A small helical binder faces a mixed chemical problem on this target, a regulatory subunit of a CPA2-family potassium/proton antiporter from Micrococcales. The site combines hydrophobic side chains, exposed backbone and charges of both signs, and any polar group that gives up water on binding needs a replacement partner. All structures and binding effects here are computed, not measured in a laboratory.

The target sequence, possibly one domain of the protein: MQITQTLLPGVGMRYDMTTARGVPLSVVVHREGQADLCVLDRDDPDDVRLQLALNEDEVDALAELLGAARIAEGLLDVTRAIPGLETARLAIEPGSPFAGHPLGSTRARTLTGCSIVAIVRGDDVVAAPGPDERLEAGDVLVVVGSATGIDQLRVRLQPA

The starting binder, with 64 residues in three helices: MVWSVLDRLLDMLRYIDSDDDIEELREELERLRERYRDDPIVQNLIDIMLVILDFLAEYRRRRR

Predicted starting complex, target first:
Amino acid sequence: MQITQTLLPGVGMRYDMTTARGVPLSVVVHREGQADLCVLDRDDPDDVRLQLALNEDEVDALAELLGAARIAEGLLDVTRAIPGLETARLAIEPGSPFAGHPLGSTRARTLTGCSIVAIVRGDDVVAAPGPDERLEAGDVLVVVGSATGIDQLRVRLQPA
Amino acid sequence: MVWSVLDRLLDMLRYIDSDDDIEELREELERLRERYRDDPIVQNLIDIMLVILDFLAEYRRRRR
């Protein structure tokens, strides 16, 4: 995939790309930090099918969301390539001592050597969750670690 | 931008070939951990990389 760049004097920088499905996408990043994302017509690139104006905070949030998810996915791929390092999906049951508590309260890395790559919450995924992320009953933690560490964490998360 | 740095570190993690590679990556991760200590998402991604790296170091030590 190739991205082309066009300087817009006094305005900012325009980036153009075509998705794998052939959709032309244009992004104008303004000097002040806001952006306009445009989905263009496949047959007429002067015809804008969708335009999203994002303020600076929304640009920052989108960049972080996309970046975190991509890095987290790559880390899971690395885990699959390293013998003895495993991934697991560990559910937070309603009776878990950690339901309703911050992710950091599990002390997963300190006590088990495991790290939490994501929280699956229904149809939503919280990639690279921070320690203040509140755990809910029904959450599924995507965990990386040794088999022993994962077993230790599983026991910690289970109802008594 | 931090995301391009993290992407490069992910590539380094994929292709670790020596104990020197492990030490080099650990030092870079600790530097980024300090630089981005106020960004909990970046902190968690660094922590995941460190967990993987710690495991890899232990694995190599046992195989020597």
């Amino acid at each position: 995939m190739q991205i082309t760049q066009t300087l817009l004097p006094g305005v900012g920088m325009r980036y153009d790309m075509t998705t794998a499905r052939g959709v032309p996408l244009s992004v104008v990043v303004h000097r002040e930090g806001q952006a306009d994302l445009c989905v263009l017509d496949r047959d007429d690139p002067d015809d804008v099918r969708l335009q999203l104006a994002l303020n600076e905070d929304e640009v920052d949030a989108l960049a972080e969301l996309l970046g975190a998810a991509r890095i987290a996915e790559g880390l899971l791929d690395v885990t699959r390539a390293i013998p003895g390092l495993e991934t697991a999906r560990l559910a937070i049951e309603p009776g878990s001592p950690f339901a309703g508590h911050p992710l950091g309260s599990t002390r997963a890395r300190t006590l088990t050597g495991c790290s939490i790559v994501a929280i699956v919450r229904g149809d939503d995924v919280v990639a690279a969750p921070g320690p203040d992320e509140r755990l809910e009953a029904g959450d599924v933690l995507v965990v990386v670690g040794s088999a022993t560490g994962i077993d230790q964490l599983r026991v910690r998360l289970q109802p008594a | 931008m931090v995301w391009s740095v993290l992407d490069r570190l992910l590539d380094m993690l994929r292709y670790i070939d020596s104990d020197d590679d492990i030490e080099e990556l650990r030092e870079e991760l600790e530097r980024l951990r300090e630089r981005y200590r106020d960004d909990p998402i970046v902190q968690n991604l660094i922590d995941i990389m460190l967990v993987i790296l710690d495991f890899l170091a232990e694995y190599r030590r046992r195989r020597r």

Each variant carries mutations in the binder and is compared with the parent, the best design so far.

## Positions 44 and 45

Would asparagine 44 to glycine and leucine 45 to tyrosine be worth keeping? No, predicted binding declines. In the parent, Asn44 hydrogen-bonds to the target backbone at Ile116 and Pro129, which glycine, lacking a side chain, does not. Leu45 nestles among the target's Ala68, Ile71, Ala72 and Ala128. Tyrosine reaches Leu75 and bonds to the Ala68 backbone but gives up Ala72. Either mutation could be responsible.

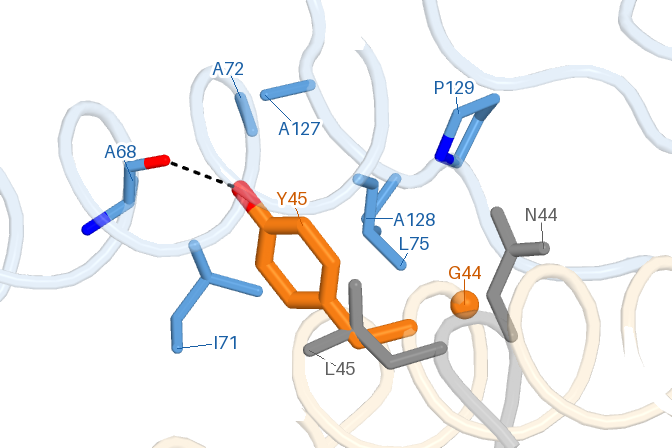
Leucine 45 to tyrosine and asparagine 44 to glycine near target Ala68, Ile71 and Pro129, with old side chains gray, new ones orange and target residues blue. The close-ups each come from a single predicted structure, whose polar contacts are dashed; some don't hold up in repeat predictions, and the text doesn't count them.

## Positions 13 and 45

How do leucine 13 to glycine and leucine 45 to methionine alter recognition of the target? Predicted recognition worsens greatly, and no reliable bound arrangement emerges. Glycine removes the side chain resting on target Val78 and may loosen the first helix. Methionine stays hydrophobic but is more flexible than leucine.

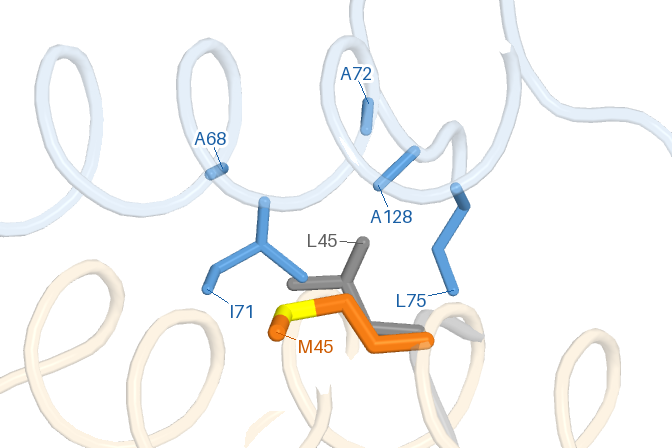
Leucine 45 to methionine, overlaid on the parent's pose, near target Ala68, Ile71 and Ala72.

## Positions 7 and 41

How do aspartate 7 to glutamine and isoleucine 41 to threonine affect the favourability of binding? It goes up in the prediction. Gln7 trades a salt bridge with target Arg70 for packing against Ile71. Thr41 lies against target Glu64, as isoleucine did, and adds a hydrogen bond. A hydroxyl plausibly suits that carboxylate better than hydrocarbon does, though the credit cannot be divided. Both mutations pass into the new parent.

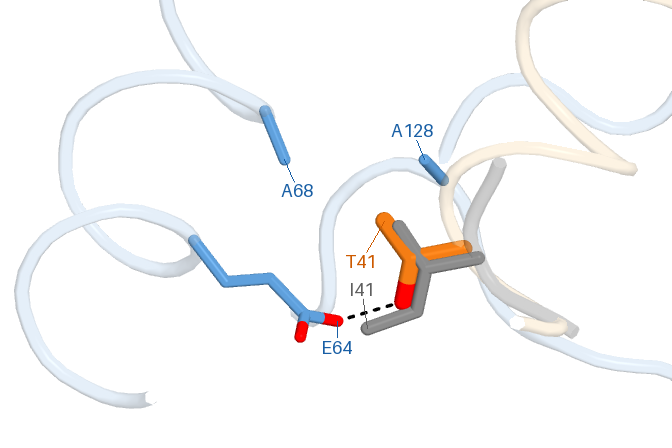
Isoleucine 41 to threonine beside target Glu64, Ala68 and Ala128.

## Positions 14 and 45

Would arginine 14 to asparagine and leucine 45 to glutamine make binding worse or better? Much worse, by prediction, with no dependable placement on the target. The parent's Arg14 leans on target Val78, which shorter asparagine may not reach. Glutamine brings an amide into Leu45's nonpolar niche, probably shedding water for little return.

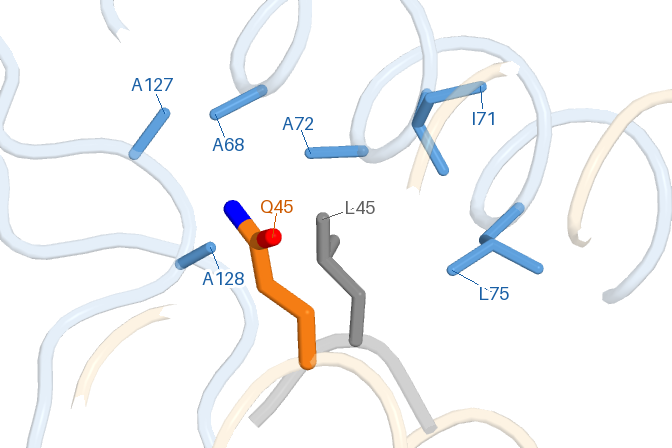
Leucine 45 to glutamine, superimposed on the parent's pose, near target Ala68, Ile71 and Ala128.

## Positions 48 and 49

What happens to binding with isoleucine 48 to threonine and methionine 49 to phenylalanine? It is predicted to rise substantially. Thr48 packs against the target's Leu75, Ser115 and Val117, as isoleucine did, and now hydrogen-bonds to Ser115. Threonine keeps a branched shape while offering the serine a partner. Phe49 replaces a flexible chain on target Leu75 with a rigid ring, which may pack more firmly. Either or both could supply the gain, and both carry forward.

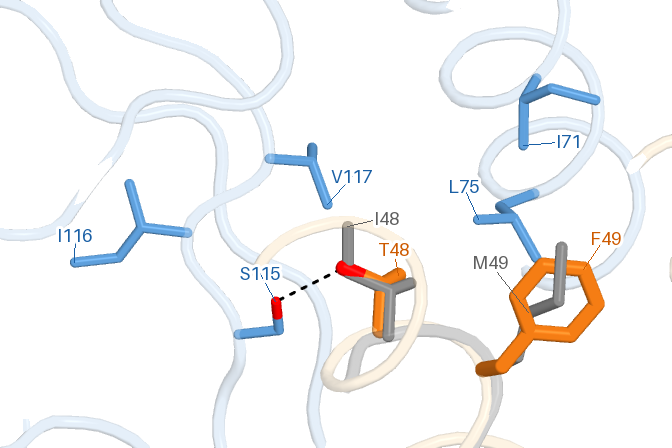
Isoleucine 48 to threonine and methionine 49 to phenylalanine near target Leu75, Ser115 and Val117.

## Positions 7 and 44

If glutamine 7 to tyrosine and asparagine 44 to tyrosine were adopted, would they be worth keeping? No, modelled binding declines steeply. Tyr7 adds target Arg70 to its Ile71 contact. Tyr44 keeps the backbone bond to target Ile116 and reaches Leu103, but loses Ala128 and Pro129. Meanwhile, binder Leu45 leaves target Ala68 and Ala72, and Thr48 leaves Val117. The added bulk seems to unseat the third helix despite some new contacts elsewhere.

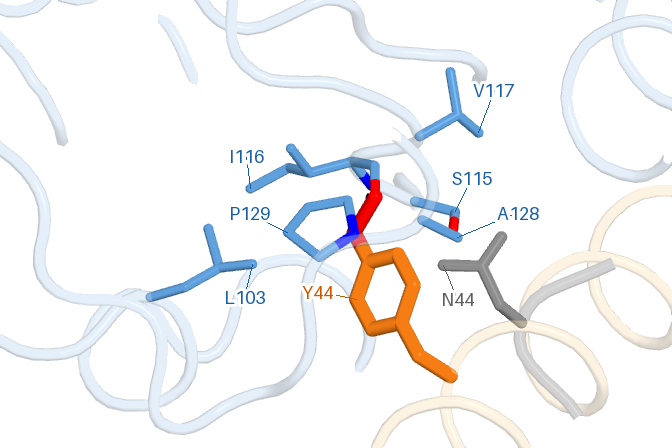
Asparagine 44 to tyrosine near target Leu103, Ile116 and Pro129.

## Positions 1 and 13

How does recognition respond to methionine 1 to tyrosine and leucine 13 to isoleucine? It is predicted to worsen markedly. Met1 only grazes target Ala63, and tyrosine finds no stable partner. Ile13 merely brushes target Val78, where leucine packed. Isoleucine branches closer to the backbone, so shape may matter here, although these modest contact changes do not fully explain the drop.

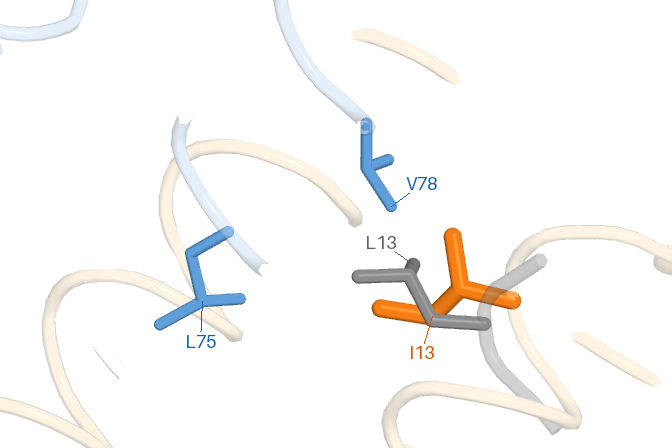
Leucine 13 to isoleucine beside target Leu75 and Val78.

## Positions 45 and 50

How is the favourability of binding affected by leucine 45 to methionine and leucine 50 to valine? The computed favourability goes down. Val50 still touches target Arg109, but Met45 loses Ala72, and the binder's Thr48 slips off target Val117. Unbranched methionine may fill the niche less snugly than leucine, though valine could contribute.

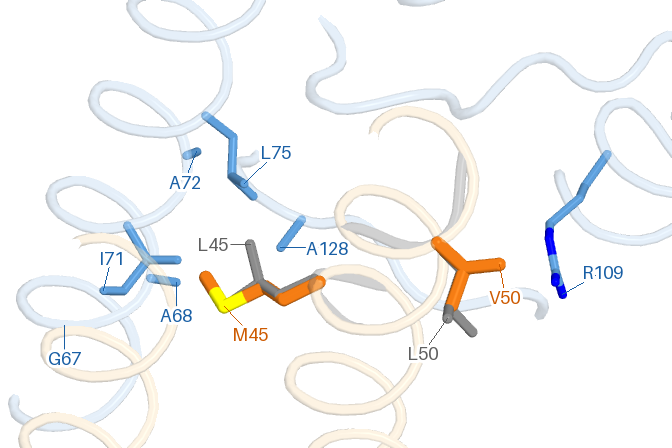
Leucine 45 to methionine and leucine 50 to valine near target Ile71, Ala72 and Arg109.

## Positions 13 and 45

Hypothetically, would leucine 13 to alanine and leucine 45 to lysine help or hurt? They hurt predicted binding badly, leaving the binder's position uncertain. Alanine offers target Val78 only a methyl group, while lysine brings a charge to the hydrophobic surface around target Ile71. Lost packing and buried charge are both plausible causes.

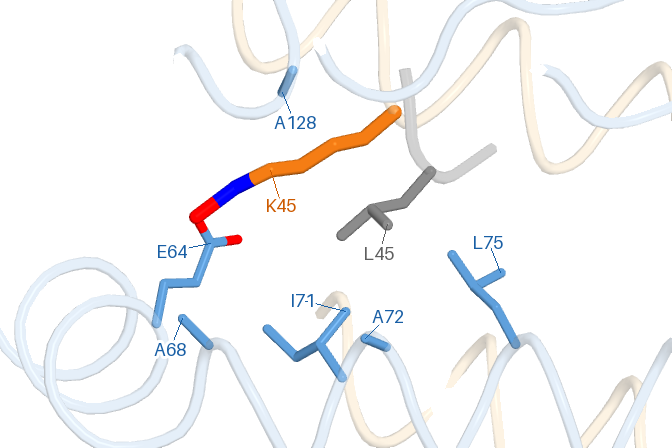
Leucine 45 to lysine near target Glu64, Ile71 and Ala72.

## Positions 13 and 44

What becomes of binding with leucine 13 to arginine and asparagine 44 to proline? It is expected to fall sharply, and no convincing complex forms in the model. Arginine puts a charge by target Val78. Proline lacks the amide side chain that bonds to the target's Ile116 and Pro129, and may distort the third helix.

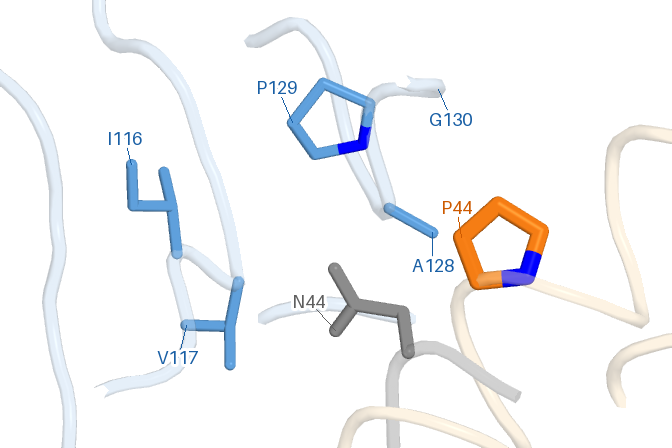
Asparagine 44 to proline near target Ile116, Ala128 and Pro129.

## Positions 6 and 40

Would leucine 6 to tyrosine and proline 40 to leucine be worth adopting? No, predicted binding declines severely, without a trustworthy bound structure. The parent's Leu6 sits on target Ile71, where a phenol ring may fit poorly. Pro40 only skims the target's Ala128, Gly130 and Pro131, but it may help shape the start of the third helix.

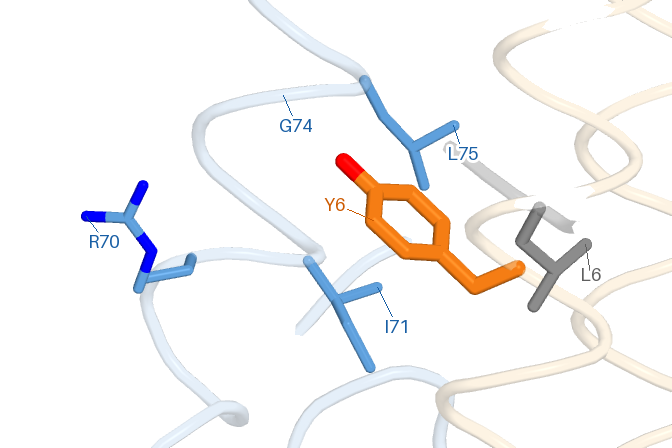
Leucine 6 to tyrosine near target Arg70, Ile71 and Gly74.

## Positions 50 and 56

How do leucine 50 to serine and leucine 56 to valine alter recognition? Predicted recognition is essentially unchanged, so the parent stays. Ser50 nearly loses touch with target Arg109, while Val56 keeps leucine's contact with target Ile82. Elsewhere, binder Arg14 gains target Val78 and Gln7 loses Ile71. Positions 50 and 56 appear to tolerate smaller side chains.

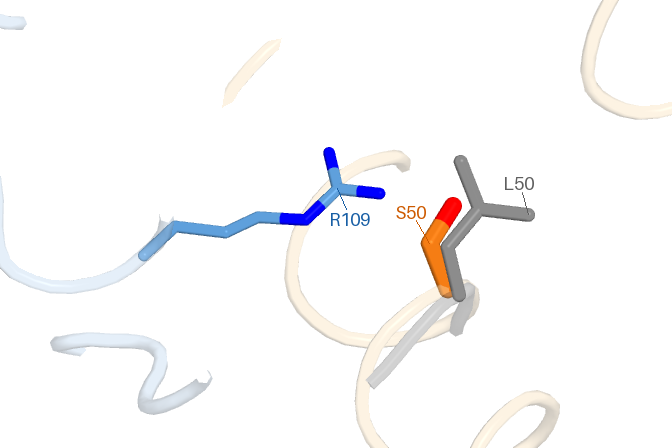
Leucine 50 to serine beside target Arg109.

## Positions 1 and 6

How favourable is binding after methionine 1 to leucine and leucine 6 to glutamate? Far less so in the prediction, which finds no secure docking arrangement. The first mutation is conservative and lies at the fringe, by target Ala63. The second is the likelier cause, replacing hydrocarbon on target Ile71 with a carboxylate that prefers water.

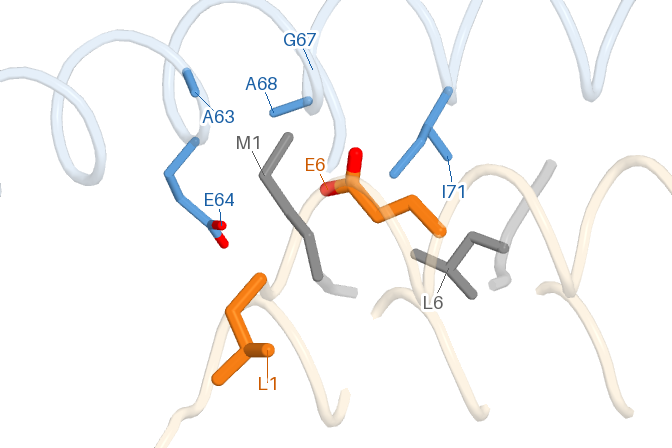
Leucine 6 to glutamate and methionine 1 to leucine near target Ala63, Glu64 and Ile71.

## Positions 6 and 52

Would leucine 6 to glutamate, together with isoleucine 52 to valine, make the binder better or worse? Far worse at binding, the model suggests, and its placement is again unresolved. Valine shortens the side chain lying against target Leu75 and Leu85. Because glutamate by target Ile71 could explain the loss alone, little can be concluded about valine.

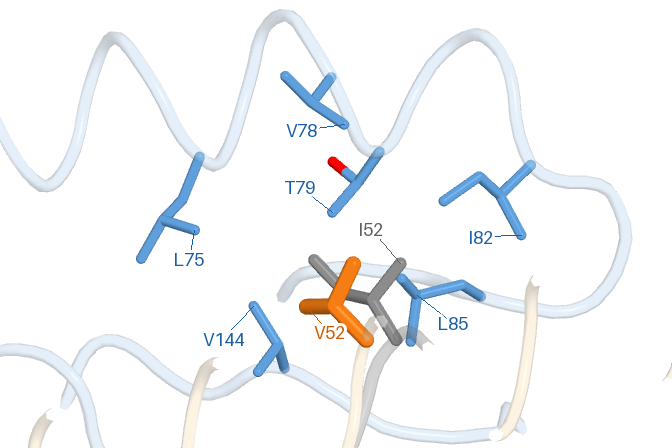
Isoleucine 52 to valine near target Leu75, Ile82 and Leu85.

## Positions 13 and 55

What happens to binding in the variant with leucine 13 to asparagine and phenylalanine 55 to aspartate? It is predicted to plunge, with no credible bound orientation. The parent's Phe55 spreads across the target loop of Ile82, Pro83, Gly84 and Leu85, which small, charged aspartate is unlikely to cover. Asparagine likewise offers target Val78 a polar group in place of hydrocarbon.

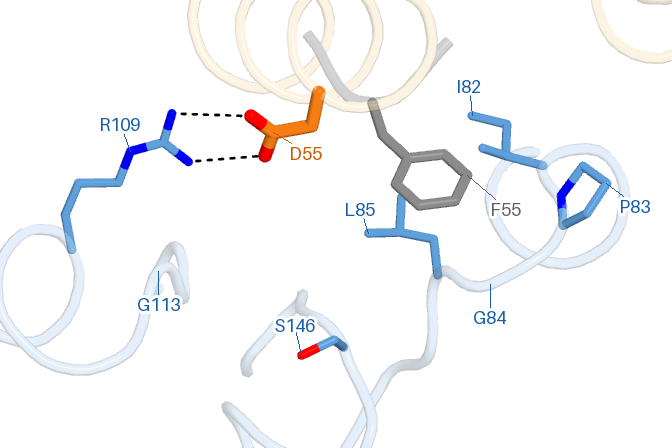
Phenylalanine 55 to aspartate near target Ile82, Pro83, Gly84 and Leu85.

## Positions 7 and 47

If glutamine 7 to threonine and aspartate 47 to isoleucine were adopted, would they earn their place? Not especially; predicted binding barely changes, and the parent remains. Thr7 keeps only a faint contact with target Ile71. Ile47 packs against target Arg109 but forfeits aspartate's salt bridge. That ion pair may be worth little, perhaps because water competes for both charges.

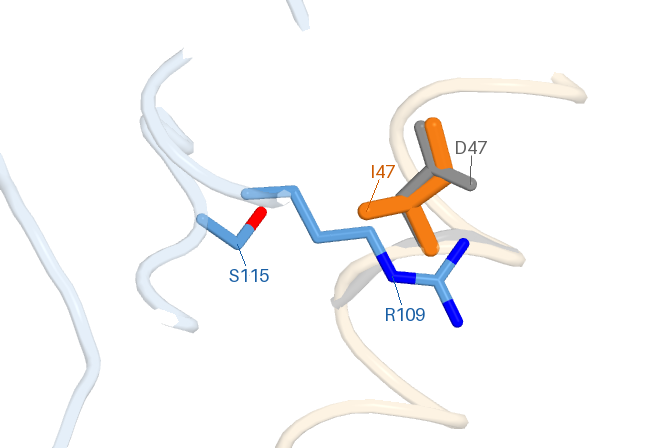
Aspartate 47 to isoleucine beside target Arg109 and Ser115.

## Positions 45 and 52

How is recognition altered by leucine 45 to glutamine and isoleucine 52 to lysine? It worsens drastically in the prediction, which cannot place the binder with confidence. Glutamine faces the target's Ile71 and surrounding alanines, and lysine replaces the hydrocarbon against target Leu75 and Leu85. Both probably pay to shed water without finding a good partner.

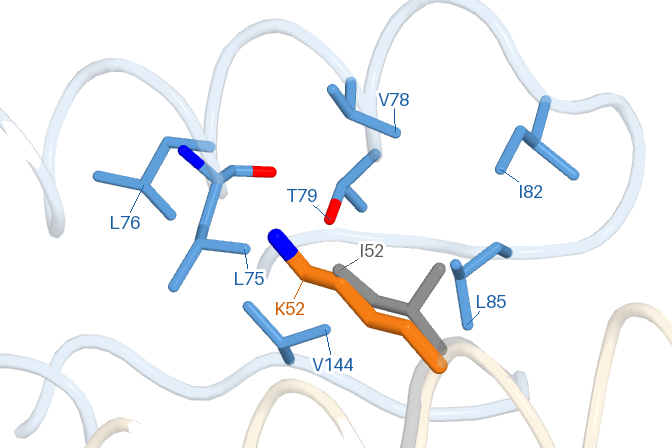
Isoleucine 52 to lysine, laid over the parent's pose, near target Leu75, Ile82 and Leu85.

## Positions 10 and 47

How do leucine 10 to tyrosine and aspartate 47 to tyrosine affect the favourability of binding? It stays about level in the prediction, so neither is kept. Tyr10 retains target Gly74 and Leu75, adds Val78 and bonds to the Gly74 backbone. Tyr47 loses the salt bridge but packs on target Arg109, Gly113 and Ser115, bonding to the Gly113 backbone. Weakened packing of binder Asn44 on target Pro129, and of Thr48 on Ser115, may offset these gains.

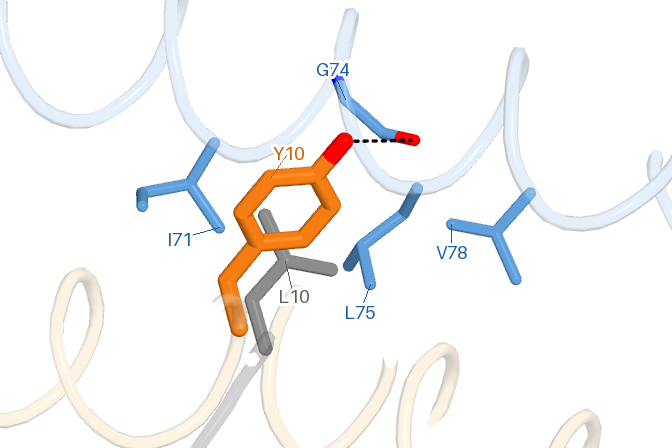
Leucine 10 to tyrosine near target Gly74, Leu75 and Val78.

## The resulting design

The best design combines aspartate 7 to glutamine, isoleucine 41 to threonine, isoleucine 48 to threonine and methionine 49 to phenylalanine. It is predicted to bind far better than the start, with a confidently modelled interface.

Its sequence: MVWSVLQRLLDMLRYIDSDDDIEELREELERLRERYRDDPTVQNLIDTFLVILDFLAEYRRRRR

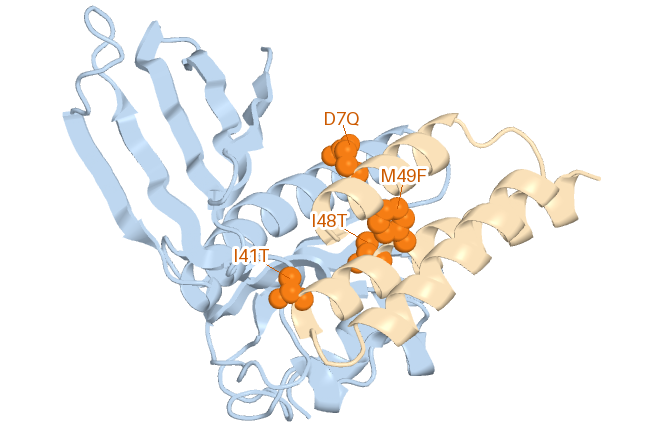
The final complex, with the target pale blue, the binder pale orange and side chains that differ from the start as orange spheres.

## What this target wants

The predictions favor hydrophobic side chains along the target helix bearing Ile71, Leu75 and Val78, and over the following loop. The binder supplies these through Leu6, Leu13, Leu45, Phe49, Ile52 and Phe55. Shape appears to count too: every variant replacing leucine at 6, 13 or 45 fares worse, though always alongside another mutation.

The predictions also favor compact, neutral hydrogen-bonding groups in the binder, with Thr41 facing target Glu64, Asn44 facing the backbone of Ile116 and Pro129, and Thr48 facing Ser115. Binder positions 7, 10, 47, 50 and 56 look more permissive, and the salt bridges to target Arg70 and Arg109 seem dispensable. The changes to avoid, on this computed evidence, are charges or amides in the hydrophobic positions, shrinking or reshaping the key leucines, and glycine, proline or a bulky ring in place of Asn44.